# Side-chain replacements in an antibody Fv against a Bradyrhizobium transcriptional regulator

The target is a transcriptional regulator from Bradyrhizobium, or possibly one domain of it. The binder is an antibody Fv with a heavy chain (HC) and a light chain (LC). All structures and outcomes described here are computed predictions, and none comes from an experiment.

Target sequence: MRYEKQTFVEKARLAWGTPAPDWIQVLAEEADRVTATRAAKNIGYSAAVLSHVFANNYKGDLGAVEQKVRGALLGVKVMCPVYGEIGRDQCLDLQKNGPPFSSEASGRCYRSCRGIGGIPKCPNSRIPDGAR

Starting design: VH: DVQLQESGPSLVKPSQTLSLTCSVTGDSITSNYWSWIRKFPGNRLEYMGYVSASGYPYYNPSLKSRISITRDTSKNQYYLDLNSVTTEDTATYYCANYGKDYWGQGTLVTVSA VL: DIVLTQSPATLSVTPGNSVSLSCRASQSIYKYLHWYQQKSHESPRLLIKFASDRVSGIPSRFSGSGSGTDFTLSINSVETEDFGMYFCQQGQTWPLTFGGGTKLEIK

In silico complex, binder last:
Amino acid sequence: MRYEKQTFVEKARLAWGTPAPDWIQVLAEEADRVTATRAAKNIGYSAAVLSHVFANNYKGDLGAVEQKVRGALLGVKVMCPVYGEIGRDQCLDLQKNGPPFSSEASGRCYRSCRGIGGIPKCPNSRIPDGAR
Amino acid sequence: DVQLQESGPSLVKPSQTLSLTCSVTGDSITSNYWSWIRKFPGNRLEYMGYVSASGYPYYNPSLKSRISITRDTSKNQYYLDLNSVTTEDTATYYCANYGKDYWGQGTLVTVSA
Amino acid sequence: DIVLTQSPATLSVTPGNSVSLSCRASQSIYKYLHWYQQKSHESPRLLIKFASDRVSGIPSRFSGSGSGTDFTLSINSVETEDFGMYFCQQGQTWPLTFGGGTKLEIK
């Protein structure tokens, strides 16, 4: 049976003209499996963001989207100085947190991600030096 | 209007590491995928590898452990390091965008004793 | 790795005449073949993507055809600005590979 409708995998393939990077391929496969809206929600983005990513035309922080996908869909782990081995997507979510803190650990994580309070900056942090 | 500019030494001795810089303007390197491509004397082109928007590298297996592509997001630059070069690594090196048609001007690197 | 064989290596032509450049793949790459032009002292420029899709701004005298393993770039009525190197590149499988090039030169 032939279908008129393009899959997200096919859309990405045509937009990139080369093999799309592995995480985009995986994200497109997930969007085909569960819908773009659900796939996007699972990584904390919108279907519109996924559309731009697949079209090779996303203007935002593409690296942040990539790391969410690698954590959530490819199982990429990082070693957090505070929480131990966690998903890279969980690491990125923790970096967004700020006061008031729900626990001693969340306060230590906040300081570690930023390298403040006498604590060396976590090598996994995407927070620019000097930012709060 | 994305522009890419290669810089680095034009002469490298055999067994040393070839190190090049690509400076990107008009776009953030965290928003795209960035490649190194080289053209040998005799016009053969080789796609060496690329680095993702998050810094994850993809290398041509023919270069295996000799190649490293890294970046510095604060300088909006990405880099090529090619270890243990021989005269066969003499080529014009281009920085480029993966999956888009943006190329630097190219820089000739000669490997000679 | 997918090998792309371009022929001829050099093609001499008088401006105004038409030419065809060949690219042959070692295995099927479906339509994922792209054509580049590189003039002296310039970076490569994409002419044709997906075997036959002319890039915006490329003159209509350039056309591409083929699928699978055999591909052709045609230039109707060659102009003096067309002389230079032409490369095919496959986009089917990593690592991406290029053909050896065809030099288009004035006869």

Numbering runs sequentially along each chain and follows no antibody scheme. Binder residues carry the prefix HC or LC, and residues without a prefix belong to the target.

The starting design spans two areas of the target. Both CDR3 loops, HC Y33, LC Y32, LC H34 and LC F50 gather around R13 to W23, where a helix runs into a proline-containing loop. CDR-H2 lies against the helix carrying L62, E66 and R70, with HC S52 and HC S54 hydrogen-bonded to E66. CDR-H3 also reaches N56.

Each trial is compared with the reference, meaning the best design up to that point.

## The CDR3 loops

Trial 1 makes the replacement HC G99A, at a glycine whose backbone hydrogen-bonds to N56. The variant is predicted to bind far worse, and the model cannot place it reliably. In this setting, the added methyl may crowd the target or restrict a backbone shape that glycine allows.

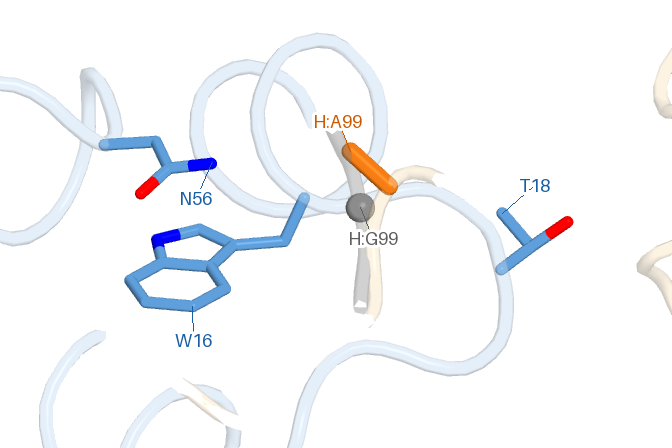
HC G99A is shown with W16, T18 and N56, with the old side chain in gray, the new one in orange and target residues in blue. Throughout, dashed lines are the polar contacts of just the one model drawn; only those that persist from model to model count as bonds in the text.

Trial 2 tests HC Y98E. The tyrosine lies against W16, T18 and P21 and forms hydrogen bonds with T18 and the backbone of P19. The result is a large predicted loss, with no dependable docking arrangement. Glutamate is shorter and cannot donate a hydrogen bond, so it probably suits this stretch of nonpolar groups and backbone carbonyls poorly.

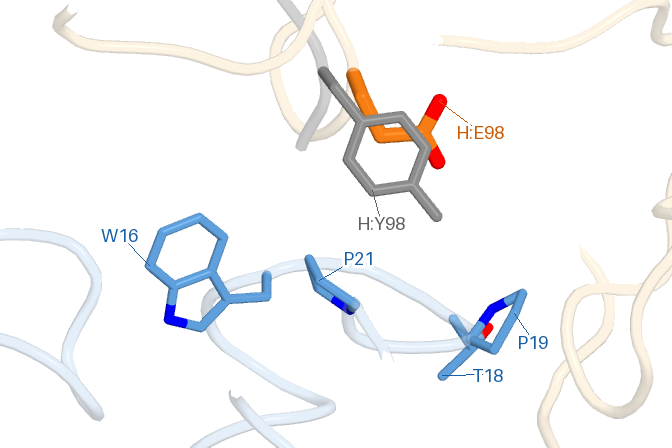
HC Y98E is shown with W16, T18, P19 and P21.

In trial 3, LC L96V shortens a side chain that rests on T18. The modelled interaction gets stronger, and this variant becomes the reference. Valine keeps the T18 contact, while HC Y50 gains packing against P21 and HC T30 loses a backbone hydrogen bond to G63. The smaller residue may let the target loop settle differently between the two chains.

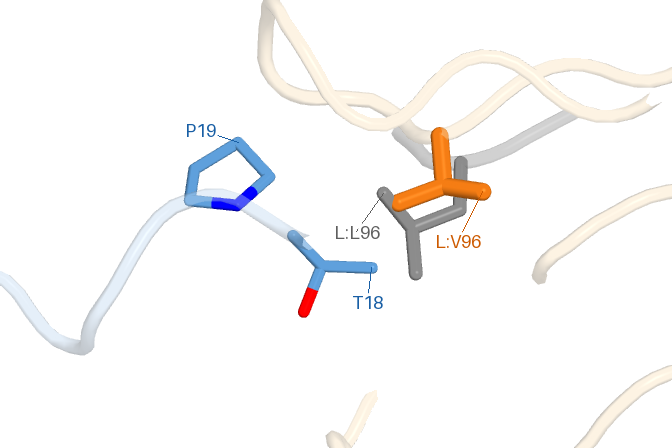
LC L96V is shown with T18 and P19.

## The heavy-chain loops

Trial 4 combines HC P57T/G99A. The proline, in CDR-H2, has no lasting contact with the target, and the glycine now only grazes W16, T18 and N56. The pair brings a large predicted gain, and both replacements are carried forward.

The binder shifts on the target. HC A99 packs against W16, while HC T57 makes no persistent contact. New hydrogen bonds join HC N32 to N56, HC Y33 to the W16 backbone, and the HC A53 backbone to E66. HC Y33 gives up its packing with L62, and HC Y58 lets go of D22. Since HC G99A alone impaired predicted binding in trial 1, its effect seems to depend on LC V96, HC T57 or both. Neither member of the pair can be credited separately.

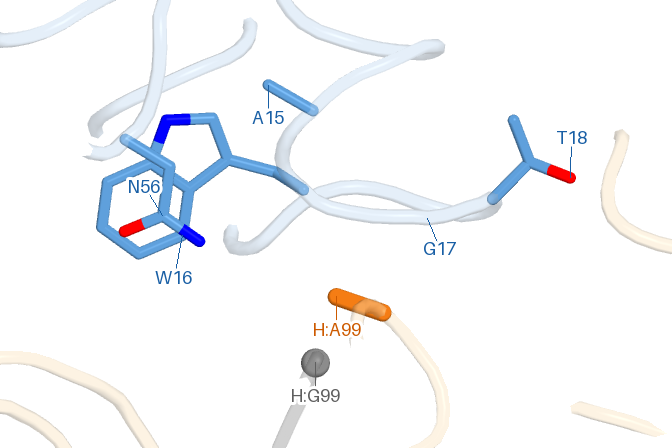
HC G99A is shown with A15, W16, G17, T18 and N56.

Trial 5 introduces HC S52T at a serine that hydrogen-bonds to E66. This is predicted to impair binding severely. Threonine keeps that bond and HC Y58 regains its bond to D22, but the hydrogen bonds acquired in trial 4 disappear. The extra methyl probably disturbs the close fit of CDR-H2, with effects that spread across the interface.

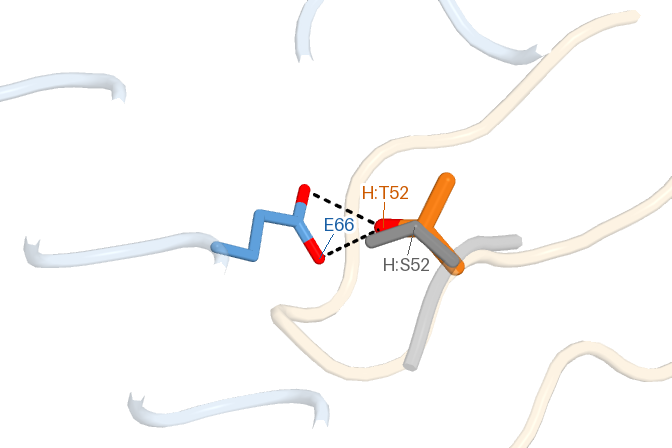
HC S52T is shown with E66.

In trial 6, HC K100R replaces a lysine that is now only in marginal contact with N56. The modelled interaction gets much weaker. Arginine keeps the positive charge and brushes T18 instead, but such faint contacts do not explain the size of the loss.

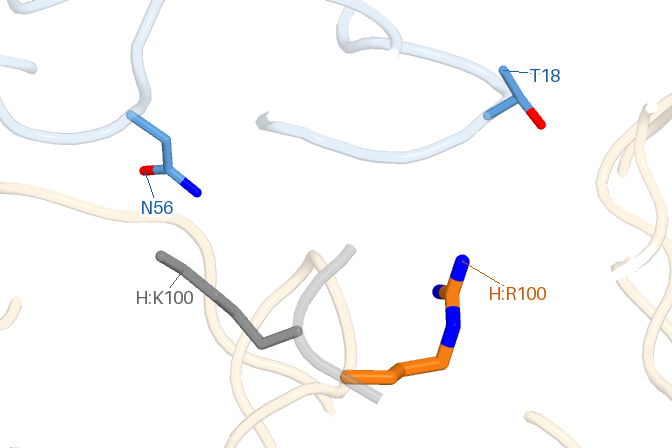
HC K100R is shown with T18 and N56.

Trial 7 examines HC S31D, where the serine lightly touches N56 and L62. The variant is predicted to bind worse. Aspartate makes the same light contacts, so the cause is unclear, although a charge without a partner may be unwelcome here.

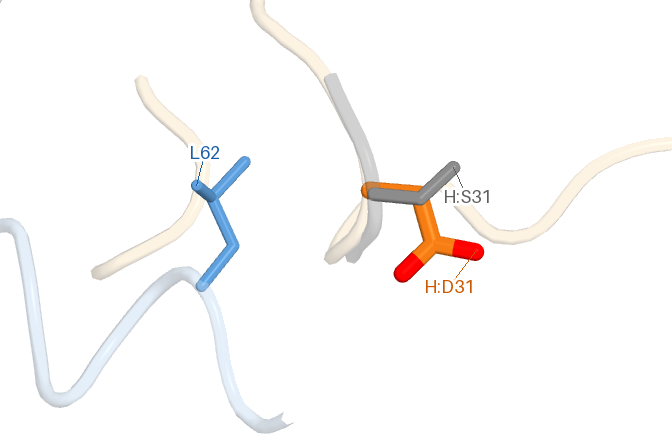
HC S31D is shown with L62.

Trial 8, HC Y50F, removes the hydroxyl from a ring that packs against P21. A large predicted loss follows. Phenylalanine holds no stable contact with the target, LC W94 loses its packing and hydrogen bond with A20, and HC Y33 trades its bond to the W16 backbone for one to W23. HC Y98 gains packing against W16. The hydroxyl may help position the aromatic residues around the target loop, even without a hydrogen bond of its own to the target.

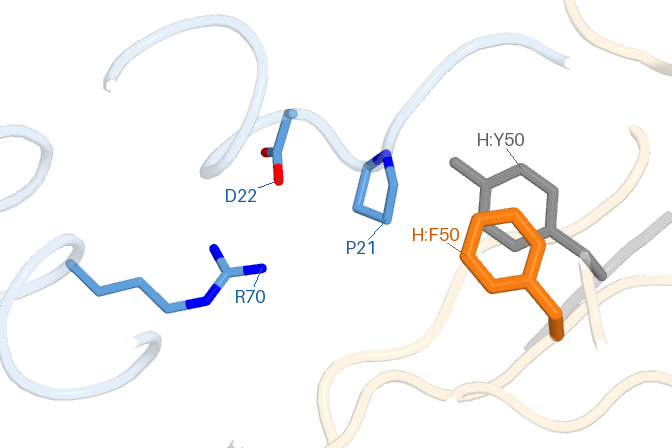
HC Y50F is shown with P21, D22 and R70.

Trial 9 applies HC Y56R to the tyrosine lying against R70. Predicted binding is far worse, and no well-defined complex emerges. An aromatic ring can pair favorably with an arginine side chain, whereas a second positive charge is likely to repel it.

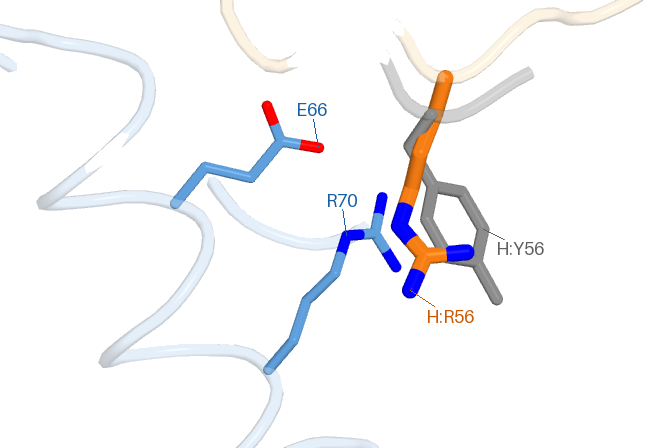
HC Y56R is shown with E66 and R70.

Trial 10 joins HC S31N/K100R, at a serine skimming N56 and L62 and a lysine skimming N56. The modelled interaction becomes far weaker. Asparagine adds glancing contacts with the target's Y58, K59 and G60, and arginine again brushes T18. HC Y33 bonds to W23 and E66 instead of the W16 backbone, HC Y98 takes over from HC Y50 at P21, and HC N32 loses its bond to N56. HC K100R alone already gave a large predicted loss, so the asparagine's own effect is unresolved.

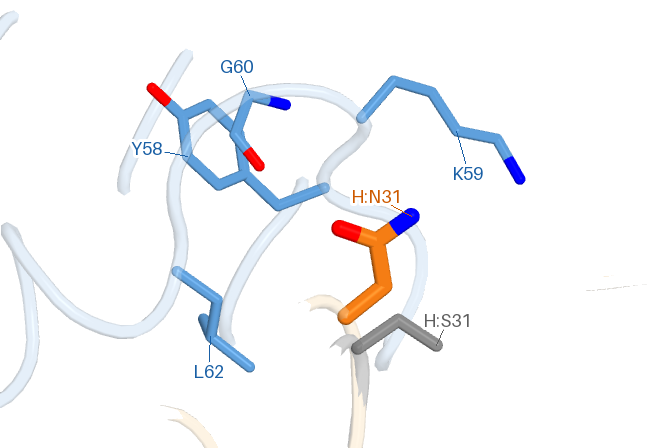
HC S31N is shown with the target's Y58, K59, G60 and L62.

## Around the target's G17–P21 loop

Trial 11 makes LC G91E, at a glycine in slight contact with R13, T18 and P19. The replacement is predicted to impair binding greatly, and the variant's placement is uncertain. Although R13 offers an opposite charge, there is probably too little room for glutamate so close to the target loop.

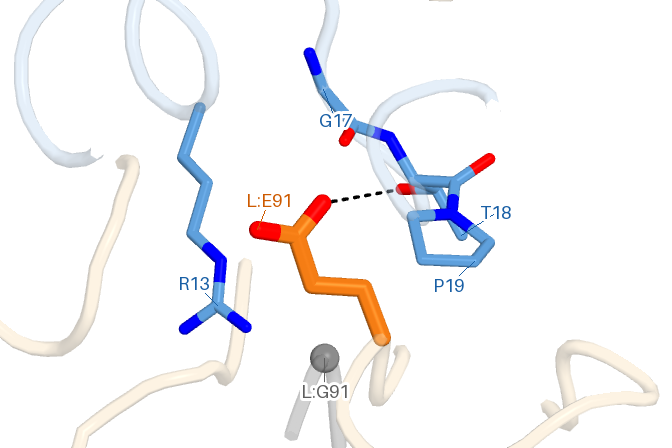
LC G91E is shown with R13, G17, T18 and P19.

Trial 12 tests HC Y98R. In the reference, the tyrosine packs against G17 and T18 and hydrogen-bonds to the P19 backbone. The variant is predicted to bind better and becomes the new reference. Arginine gives up those contacts and hydrogen-bonds to the T18 backbone. Tyrosine and arginine are both long hydrogen-bond donors, unlike the glutamate tried in an earlier background. This suggests that reaching a backbone carbonyl matters more here than having a ring.

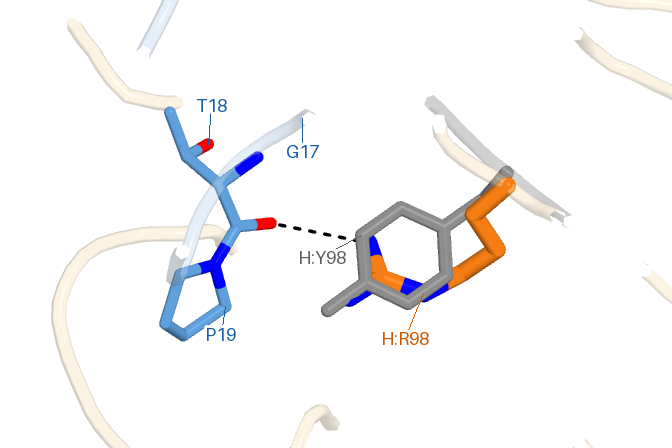
HC Y98R is shown with G17, T18 and P19.

## Contacts with E66, W16 and N56

Trial 13 pairs HC S52D/A99L, changing the serine bonded to E66 and the alanine resting on W16. The outcome is a large predicted loss, without a trustworthy binding geometry. Aspartate could repel E66, and leucine could overfill the space beside W16. Either or both may be responsible.

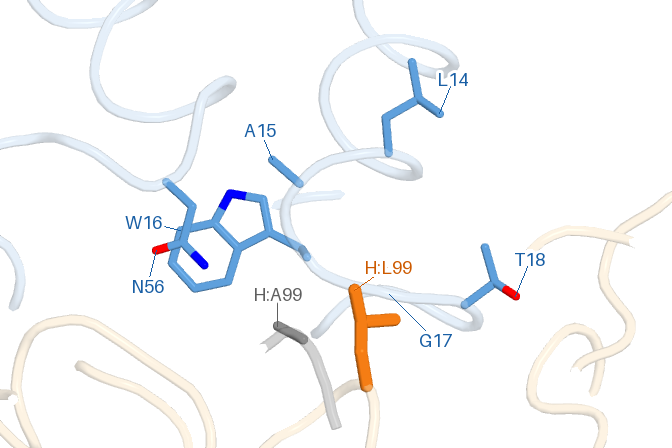
HC A99L, laid onto the reference pose, is shown with L14, A15, W16, G17, T18 and N56.

Trial 14 combines HC N32Y/S54A. The asparagine hydrogen-bonds to N56, while the serine sits against G63, E66 and Q67 and bonds to E66 through both backbone and side chain. The variant is predicted to bind much worse, and the model settles on no clear arrangement. Alanine lacks the hydroxyl that serves E66, and tyrosine may be too bulky beside N56, but the two effects cannot be separated.

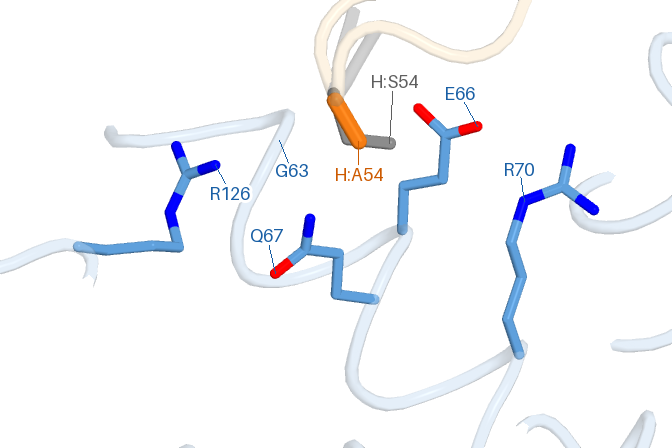
HC S54A is shown with G63, E66, Q67, R70 and R126.

## The resulting complex

The best design overall comes from trial 12 and carries HC P57T/Y98R/G99A with LC L96V. It is predicted to bind far better than the starting design, and its interface is modelled with confidence.

Final design: VH: DVQLQESGPSLVKPSQTLSLTCSVTGDSITSNYWSWIRKFPGNRLEYMGYVSASGYTYYNPSLKSRISITRDTSKNQYYLDLNSVTTEDTATYYCANRAKDYWGQGTLVTVSA VL: DIVLTQSPATLSVTPGNSVSLSCRASQSIYKYLHWYQQKSHESPRLLIKFASDRVSGIPSRFSGSGSGTDFTLSINSVETEDFGMYFCQQGQTWPVTFGGGTKLEIK

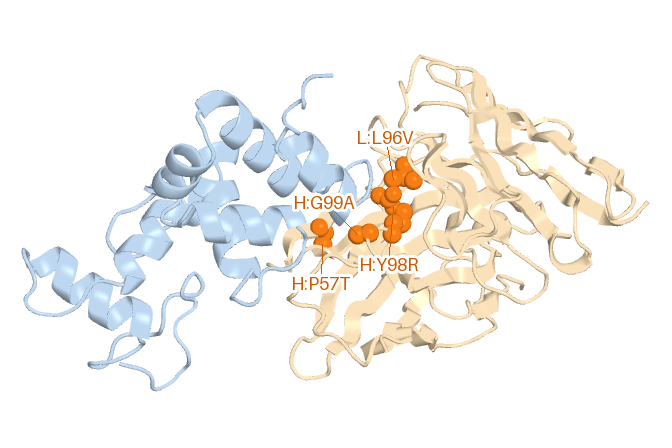
The whole final complex is shown with the target in pale blue, the binder in pale orange and the side chains that differ from the start as orange spheres.

## What the target wants from a binder

Along R13 to P21, the predictions favor close nonpolar packing combined with hydrogen bonds to the target backbone. HC Y33 and a small HC A99 meet W16, HC Y50 meets P21, and a long donor, HC R98, reaches the T18 backbone. The alanine is favored only in the company of HC T57 and LC V96. On the light chain, a compact LC V96 and the ring of LC W94 lie against P19, with the latter also holding A20. LC Y32 engages R13, LC F50 covers L14, and LC H34 and LC Q89 hydrogen-bond to T18.

On the L62 to R70 helix, the predictions favor small hydroxyl side chains at HC S52 and HC S54 for E66, a small HC A53 against L62, and an aromatic HC Y56 against R70. HC N32 supplies a polar partner for N56.

The models disfavor acidic residues at HC 31, HC 98 and LC 91, and arginine at HC 56. They also penalize the seemingly conservative HC S52T, HC Y50F and HC K100R. Evidence against HC S31N, HC N32Y, HC S52D, HC S54A and HC A99L is less direct, because each appears only in a pair.